Side-chain requirements of a minibinder against chum salmon cystatin

This site on cystatin from Oncorhynchus keta posed a problem of mixed chemistry: a binder had to cover exposed aliphatic and aromatic side chains, spread over loops and strands, while accommodating the charged and polar groups beside them. The structures and binding effects described here were inferred by computation, and none was observed experimentally.

Target sequence: GLVGGPMDANMNDQGTRDALQFAVVEHNKKTNDMFVRQVAKVVNAQKQVVSGMKYIFTVQMGRTPCRKGGVEKICSVHKDPQMAVPYKCTFEVWSRPWMSDIQMVKNQCES

Starting binder sequence: DKEKSDEEWEKFFKRVYNYLKEKGLPEKFDDIMERVAEIAKKEGINDLDEIFEKVKEVVEEIQQ

Predicted complex (target, then binder):
């Protein structure tokens, strides 16, 4: 059939990487933190064909030394957990780039 | 069937969207894909060319 359940997404695929990056940008727009957060760990990555590709990511997000809108040269997640203040998030991105449509449809994080 | 590449899926969706643009129906992409997905599931169709034939059938019904 044309539609199935979620299957593993390959983080080496550009579409998967682009979807995750889109989710990270959208997530950072919603945080009140002045520092940029990046993916510290991809816990799980799935995709599902639903009139396009829906990507489902479970990630740990960690703080970087980079300020939103800043010019810092290195934006790696802090290695010290007290600095990184990690939390787990689930992101869902519905990606249909052939019609210029990429949407964040889920941005849920543990508090 | 579960082995179709991301490139094959993208090519198929582009083909459908381009076809709908040609027929003056680009705004119907979601409605048509939902209906075609139901048809493909119900009839056990996995071949993307066969699924595209279903897209054409649905468009023809709309334009009668």
């Amino acid at each position: 059939g044309l539609v199935g359940g979620p299957m593993d997404a390959n983080m080496n695929d550009q579409g998967t990487r682009d979807a995750l990056q889109f989710a990270v940008v959208e997530h950072n727009k919603k945080t009140n933190d002045m520092f940029v957060r990046q993916v510290a760990k991809v816990v799980n990555a799935q995709k599902q064909v639903v009139s396009g590709m829906k990507y489902i990511f479970t990630v740990q997000m960690g703080r970087t030394p980079c300020r939103k809108g800043g010019v810092e040269k290195i934006c790696s997640v802090h290695k010290d957990p007290q600095m990184a203040v990690p939390y787990k998030c689930t992101f869902e991105v519905w990606s249909r780039p052939w019609m210029s449509d990429i949407q964040m449809v889920k941005n849920q994080c543990e508090s | 069937d579960k082995e179709k590449s991301d490139e094959e899926w993208e090519k198929f969706f582009k083909r459908v969207y381009n076809y709908l643009k040609e027929k003056g129906l680009p705004e119907k992409f979601d409605d048509i894909m939902e209906r075609v997905a139901e048809i493909a599931k119900k009839e056990g169709i996995n071949d993307l060319d066969e699924i595209f034939e279903k897209v054409k059938e649905v468009v023809e019904e709309i334009q009668q």

The binder had 64 residues and three helices. In the starting model, helix 1 lay across target Leu2, Val49 and Trp98, helix 2 reached target Ser51 and Arg96, and helix 3 touched target Leu2. A script chose the edits, applying each set to the best design so far, called the incumbent.

1. D6K and F13N changed helix 1, where Asp6 formed a salt bridge with target Lys47 close to target Asp13, and Phe13 covered target Val49, Ser51, Gly52 and Trp98. The design scored below the incumbent. No reliable binding pose emerged. Facing one lysine with another and placing an amide against a nonpolar patch were both plausible costs.

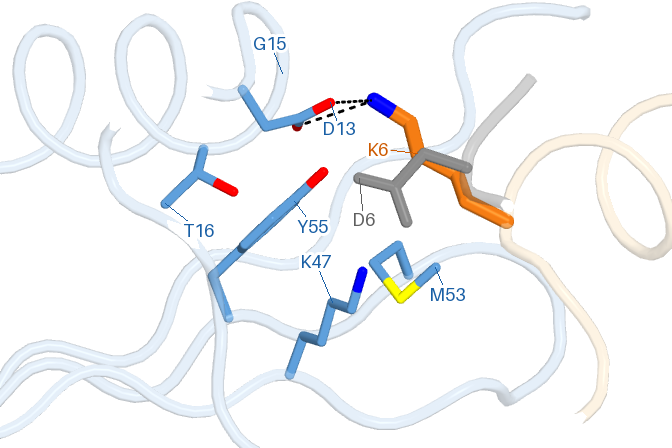
D6K near target Asp13 and Lys47, with the old side chain in gray, the new one in orange and target residues in blue. These views use one predicted model apiece and draw its polar contacts as dashes; a bond that most other predictions lack is treated as absent in the text.

2. D6A, W9M and K14F replaced the helix 1 residues that met target Lys47, Leu2 and Val49, and Trp98, respectively. The prediction was essentially unchanged, and the starting design was kept. The complex could not be modelled with confidence, so the tie was weak evidence that these side chains were dispensable.

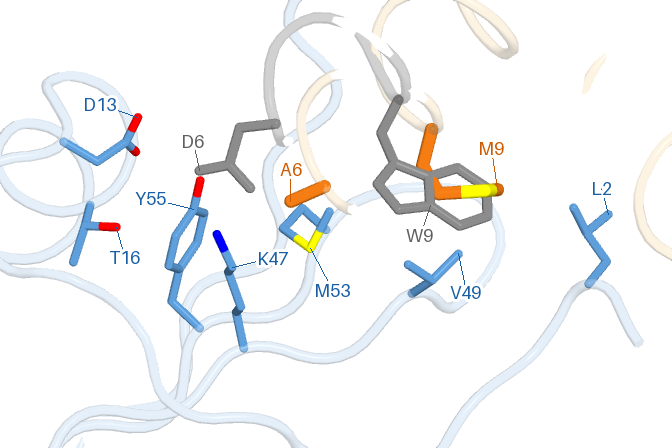
W9M and D6A with target Leu2, Asp13, Lys47 and Val49.

3. In helix 2, D30F replaced the salt-bridge partner of target Arg96, and M33T shortened a side chain resting on target Leu2 and Ser51. The pair was computed to be unfavorable. The binder's placement was uncertain, but losing either the charge pair or methionine's nonpolar reach could have contributed.

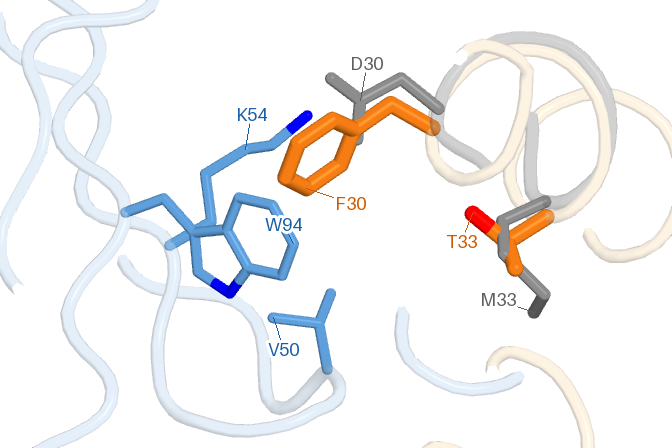
D30F and M33T with target Val50, Lys54 and Trp94, the old binder superimposed on the new pose.

4. F29H and M33I also edited helix 2, where Phe29 touched target Trp98 and Met99, and Met33 touched target Leu2 and Ser51. The design came out level with the incumbent and was not adopted. His29 hydrogen-bonded to target Ser51 and kept the Met99 contact, while Ile33 retained methionine's partners. Lost bonds between binder residues 45 and 46 and target Gly1 may have offset any gain.

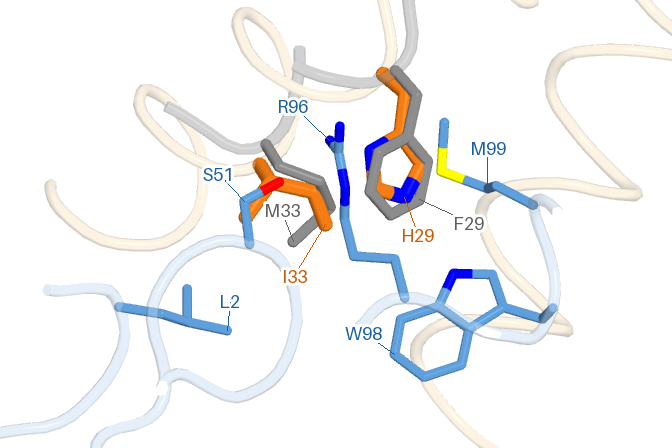
F29H and M33I with target Leu2, Ser51, Trp98 and Met99.

5. E10F and Y17H in helix 1 accompanied E34R in helix 2. Glu10 had lain against target Trp98, Tyr17 against Trp98 and Met99, and Glu34 had grazed target Ser51. This design came out far ahead in the prediction and became the incumbent. Phe10 contacted target Met53, Pro97 and Trp98, His17 kept tyrosine's partners, and Arg34 made no stable contact. Binder Lys4 and Asp6 also gained hydrogen bonds to target Lys47 and Asp13, respectively. An aromatic ring probably suited the nonpolar patch better than a carboxylate, which is costly to strip of water, although the edits were not separated.

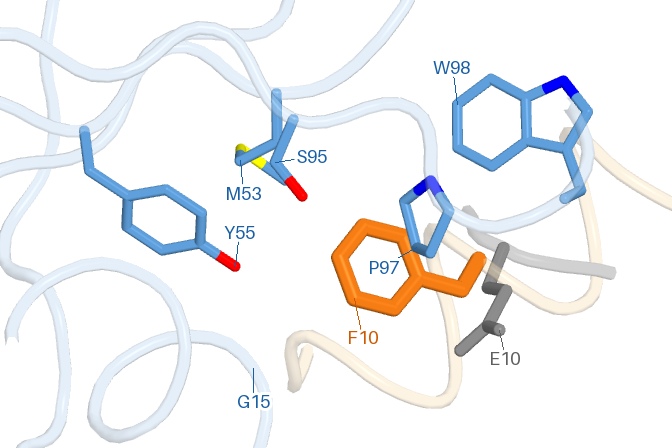
E10F with target Met53, Pro97 and Trp98.

6. K4Y and S5Y altered the binder's opening loop, and F10V altered helix 1. Lys4 had made a backbone hydrogen bond with target Lys47, Ser5 had skimmed target Asp13 and Lys47, and Phe10 had covered target Met53, Pro97 and Trp98. The result scored far below the incumbent. It lacked a dependable pose; valine may have been too short for the patch, or the tyrosines too bulky.

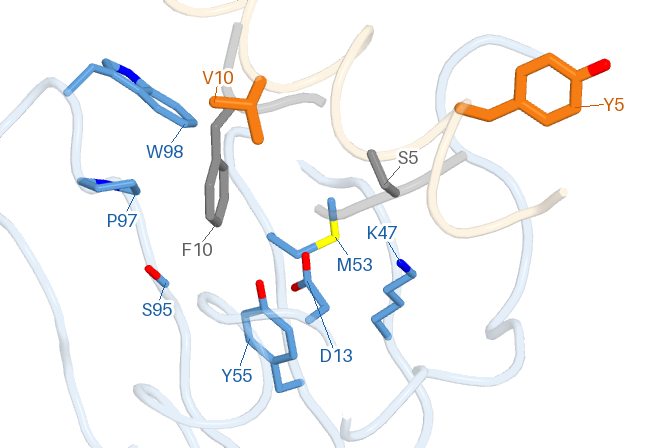
F10V and S5Y with target Asp13, Lys47, Pro97 and Trp98.

7. D30Y, A37E and A40W enlarged three helix 2 side chains. Asp30 had bonded to target Ser51 and Arg96, Ala37 had touched target Leu2, and Ala40 had just reached target Val3. The combination was computed to be strongly unfavorable. With no trustworthy pose, the cause remained open among lost polar bonds, crowding and a new charge beside nonpolar target residues.

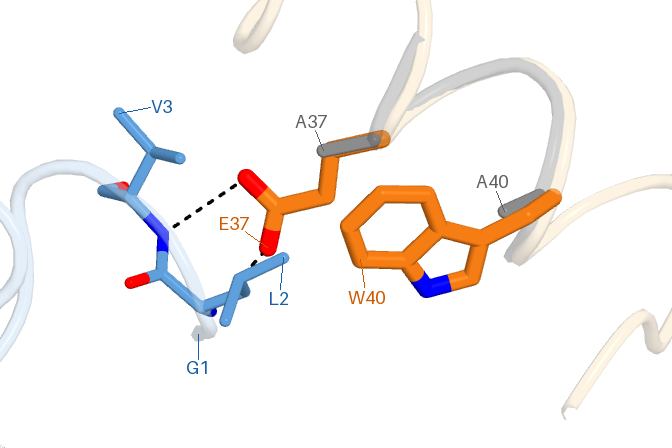
A37E and A40W with target Gly1, Leu2 and Val3, the old binder superimposed on the new pose.

8. F13L replaced the helix 1 ring lying on target Val49, Gly52 and Trp98, and N46E changed a loop residue marginally touching target Val3. The design scored about even with the incumbent, which was retained. Leu13 kept the same partners, suggesting that an aliphatic group could serve there, and Glu46 made no lasting contact. Binder Glu3 gained a salt bridge to target Lys47, while binder Asp30 lost its bridge to target Arg96.

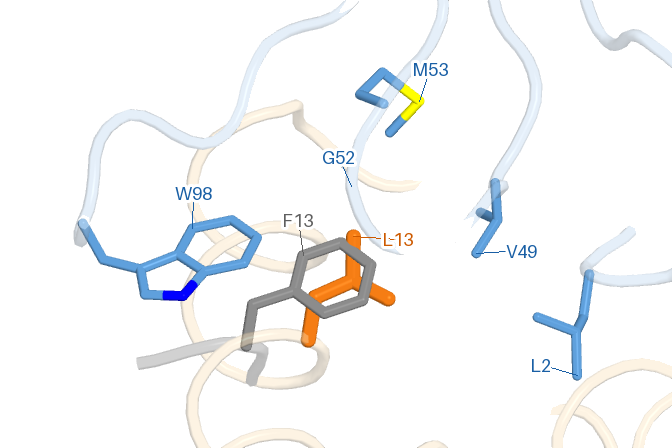
F13L with target Val49, Gly52 and Trp98.

9. F10E and H17Y restored two starting residues in helix 1, where Phe10 had met target Met53, Pro97 and Trp98, and His17 had met Trp98 and Met99. The design came out far behind in the prediction. Glu10 only brushed target Pro97 and Trp98, whereas Tyr17 kept histidine's partners. Binder Arg34 alone therefore did not sustain the earlier gain, and the contacts pointed to position 10 more than 17.

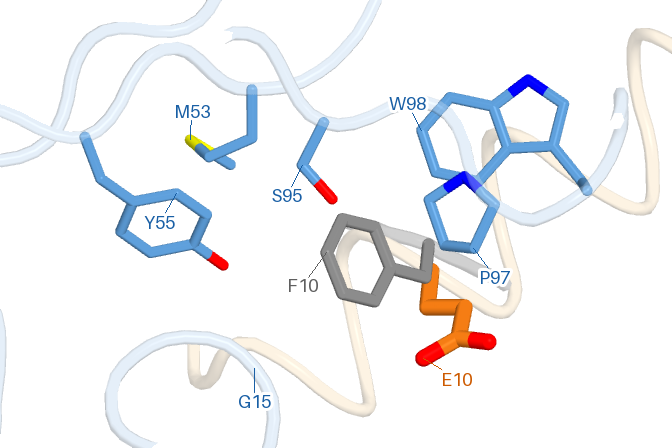
F10E with target Met53, Pro97 and Trp98.

10. D6N in helix 1 was combined with D30Y and M33S in helix 2. Asp6 had bonded to target Asp13, Thr16, Lys47 and Tyr55, Asp30 to target Ser51 and Arg96, and Met33 had touched target Leu2. These edits scored far below the incumbent. No convincing pose was found. Removing both carboxylates and a nonpolar contact together probably took away too much anchoring.

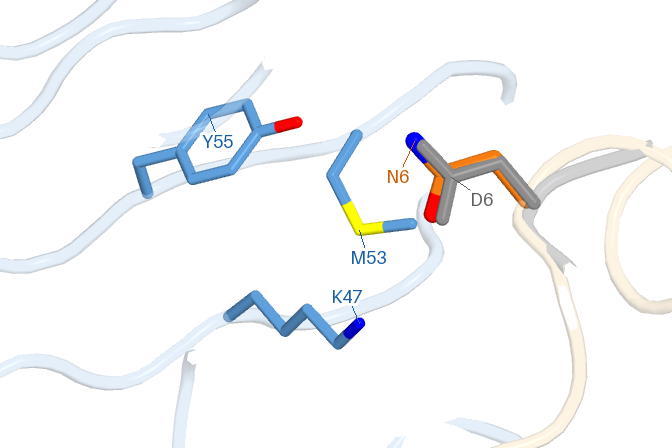
D6N with target Lys47, Met53 and Tyr55, the old binder superimposed on the new pose.

11. D30Y and A37I in helix 2 came with N46H in the following loop. Asp30 had engaged target Ser51 and Arg96, Ala37 target Leu2, and Asn46, faintly, target Val3. The set was computed to be unfavorable. Ile37 reached target Val3, Val49 and Val50, and His46 engaged target Gly1 and Leu2, but Tyr30 merely leaned on target Ser51. The loss of aspartate's polar bonds may have outweighed the added packing.

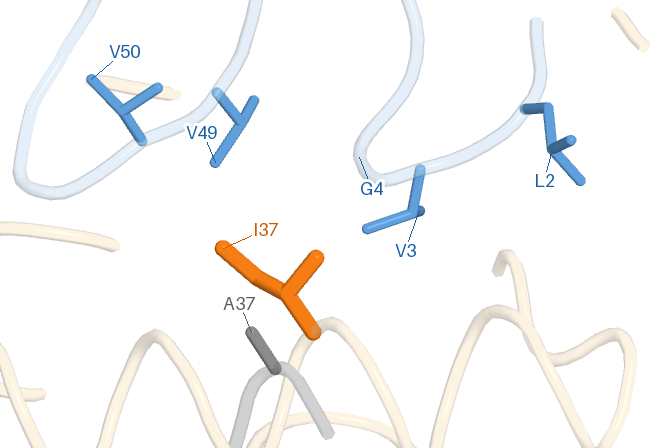
A37I with target Val3, Val49 and Val50.

12. W9S removed the helix 1 indole that covered target Val49 and Met53, while N46D added a charge to the loop near target Val3. In the prediction, the design came out far behind. Its pose was unresolved. Serine's inability to fill the space left by tryptophan seemed the likelier cause, since another acid at position 46 had been tolerated in design 8.

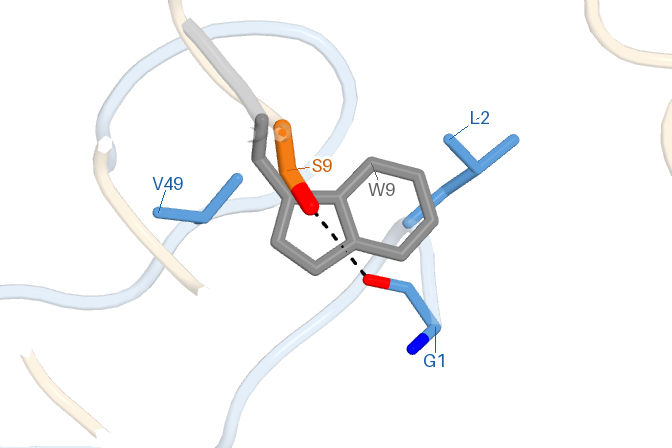
W9S with target Gly1, Leu2 and Val49, the old binder superimposed on the new pose.

13. S5T changed a loop residue skimming target Asp13 and Lys47, while W9F and F13L changed helix 1. Trp9 had covered target Val49 and Met53, and Phe13 target Val49, Gly52 and Trp98. The computed effect was neutral, and the incumbent stayed. All three replacements kept those partners, with Phe9 adding target Val3 and Met7 and Leu13 adding target Ser51. Somewhat smaller hydrophobic groups apparently sufficed.

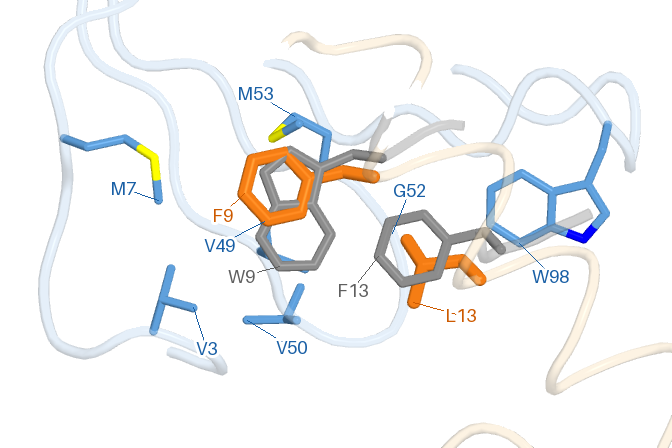
F13L and W9F with target Val3, Met7, Val49, Met53 and Trp98.

14. W9F and F10T in helix 1 were joined by I51M in helix 3. Trp9 had touched target Val49 and Met53, Phe10 target Met53, Pro97 and Trp98, and Ile51 nothing consistently. The design scored below the incumbent. In a shifted pose, Phe9 broadened its contacts and Met51 reached target Val3 and Val49, but Thr10 scarcely met target Pro97. Because W9F had been tolerated in design 13, the lost ring at position 10 was the leading explanation.

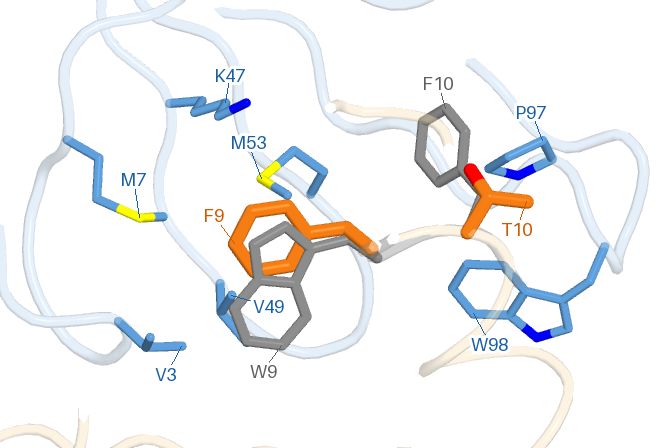
W9F and F10T with target Val49, Met53, Pro97 and Trp98.

15. A37I and K41V placed branched side chains on helix 2, where Ala37 had touched target Leu2 and Lys41 had no persistent partner. The pair was computed to be favorable and was carried forward. Ile37 lay against target Val49 and Val50, and Val41 against target Val3, although binder Phe10 lost contact with target Met53. Covering these valines probably helped, which would fit design 11 if its other edits had masked a benefit from Ile37.

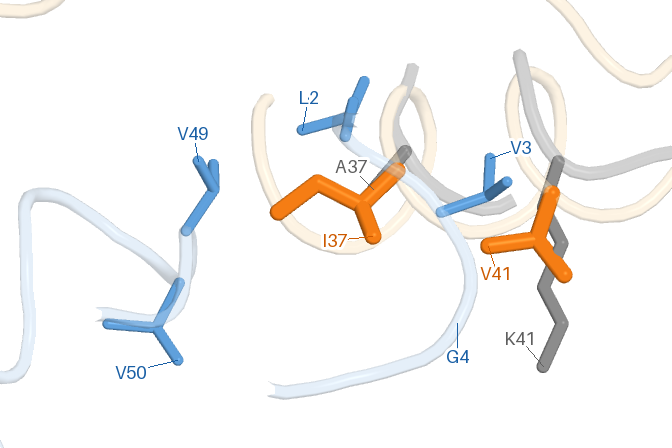
A37I and K41V with target Val3, Val49 and Val50.

16. F12V, I45V and I51L edited helix 1, the loop after helix 2, and helix 3. Phe12 had no regular target contact, Ile45 had grazed target Leu2 and Val3, and Ile51 had rested on Leu2. The design scored above the incumbent and replaced it. Val45 formed a backbone-to-backbone hydrogen bond with target Leu2, which binder Lys4, Leu48 and Leu51 also contacted, while Val12 stayed off the interface. Together, the edits may have made a better seat for the target's N-terminus.

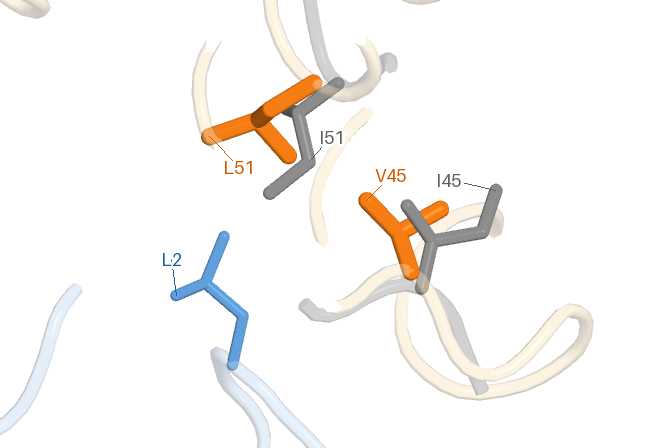
I45V and I51L with target Leu2.

17. W9Y exchanged the helix 1 ring that met target Leu2, Val3, Val49 and Met53, and D47T changed a loop residue at the edge of target Leu2. The design came out roughly tied and was set aside. Tyr9 contacted target Met7, Lys47, Val49 and Met53, while binder Lys4 and Leu51 lost contact with target Leu2. The new ring appeared to redistribute packing with little net effect.

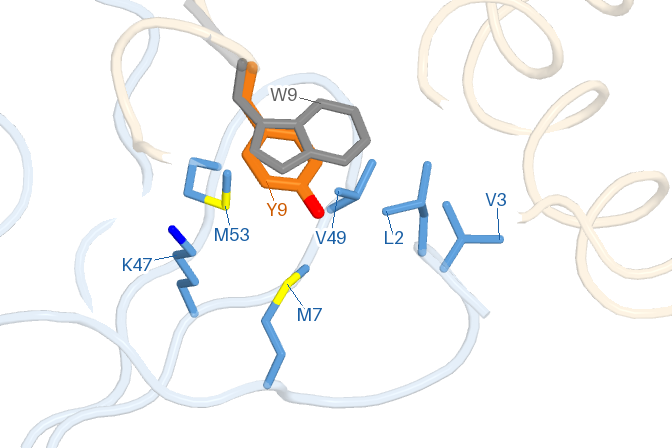
W9Y with target Leu2, Met7, Lys47, Val49 and Met53.

18. F29W and M33I changed helix 2, where Phe29 touched target Ser51 and Trp98, and Met33 touched Ser51. The design scored slightly below the incumbent. Trp29 added hydrogen bonds to target Ser51 and contact with Met99, and Ile33 kept its partner. Binder Val45 lost its backbone bond to target Leu2 as binder Asn46 gained a bond there. These contacts did not clearly explain the small decline.

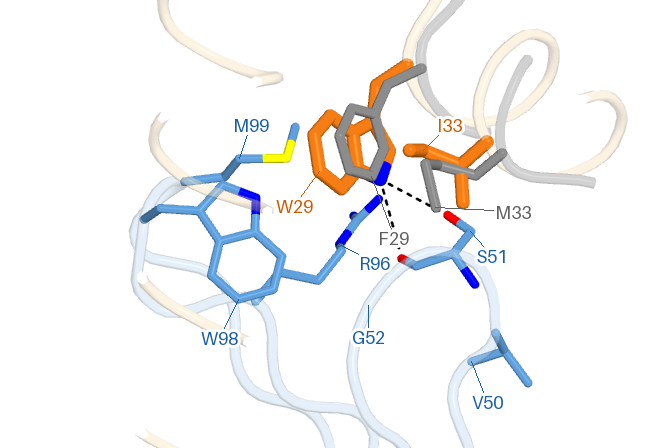
F29W and M33I with target Ser51, Trp98 and Met99.

Design 16 was the best overall, with a confidently modelled interface, and came out far ahead of the start in the prediction. It carried E10F, Y17H and E34R from design 5, A37I and K41V from design 15, and its own F12V, I45V and I51L.

Final binder sequence: DKEKSDEEWFKVFKRVHNYLKEKGLPEKFDDIMRRVIEIAVKEGVNDLDELFEKVKEVVEEIQQ

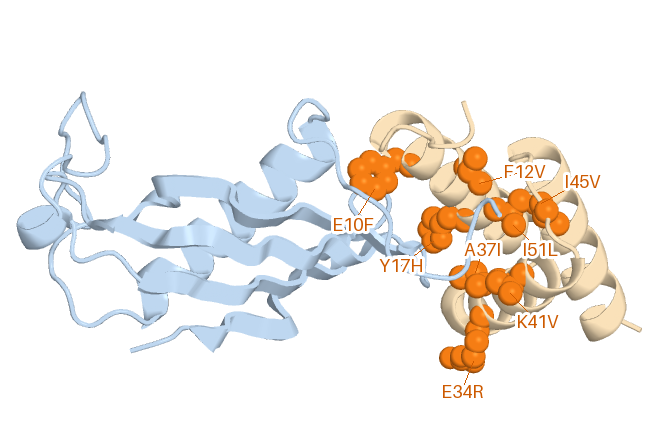
The whole final complex, with the target in pale blue, the binder in pale orange and side chains differing from the start as orange spheres.

The predictions favored a broad hydrophobic face on binder helix 1. Its best-supported element was Phe10 against target Pro97 and Trp98: designs replacing it with valine, glutamate or threonine all fell behind, though always alongside other edits. Binder positions 9 and 13, over target Val49 and its neighbors, suited large, mainly nonpolar groups, with tryptophan, phenylalanine or tyrosine at 9 and phenylalanine or leucine at 13. Binder His17 and Phe29 added cover for target Trp98. The predictions also favored branched aliphatic residues at binder positions 37 and 41 against the target's valines, and a seat for target Leu2 formed by the backbone of binder Val45 with Leu48 and Leu51.

Around this core, the favored designs kept binder Asp6 near target Thr16, Lys47 and Tyr55, and binder Asp30 near target Ser51 and Arg96. Neither salt bridge was shown to be essential, since each was absent from one neutral design, but every design with an aromatic residue at position 30 scored lower. On similar evidence from combined edits, the predictions argued against small polar residues at binder positions 9, 13 and 33, lysine at 6, and glutamate at 10 or 37, where the target presented a nonpolar surface.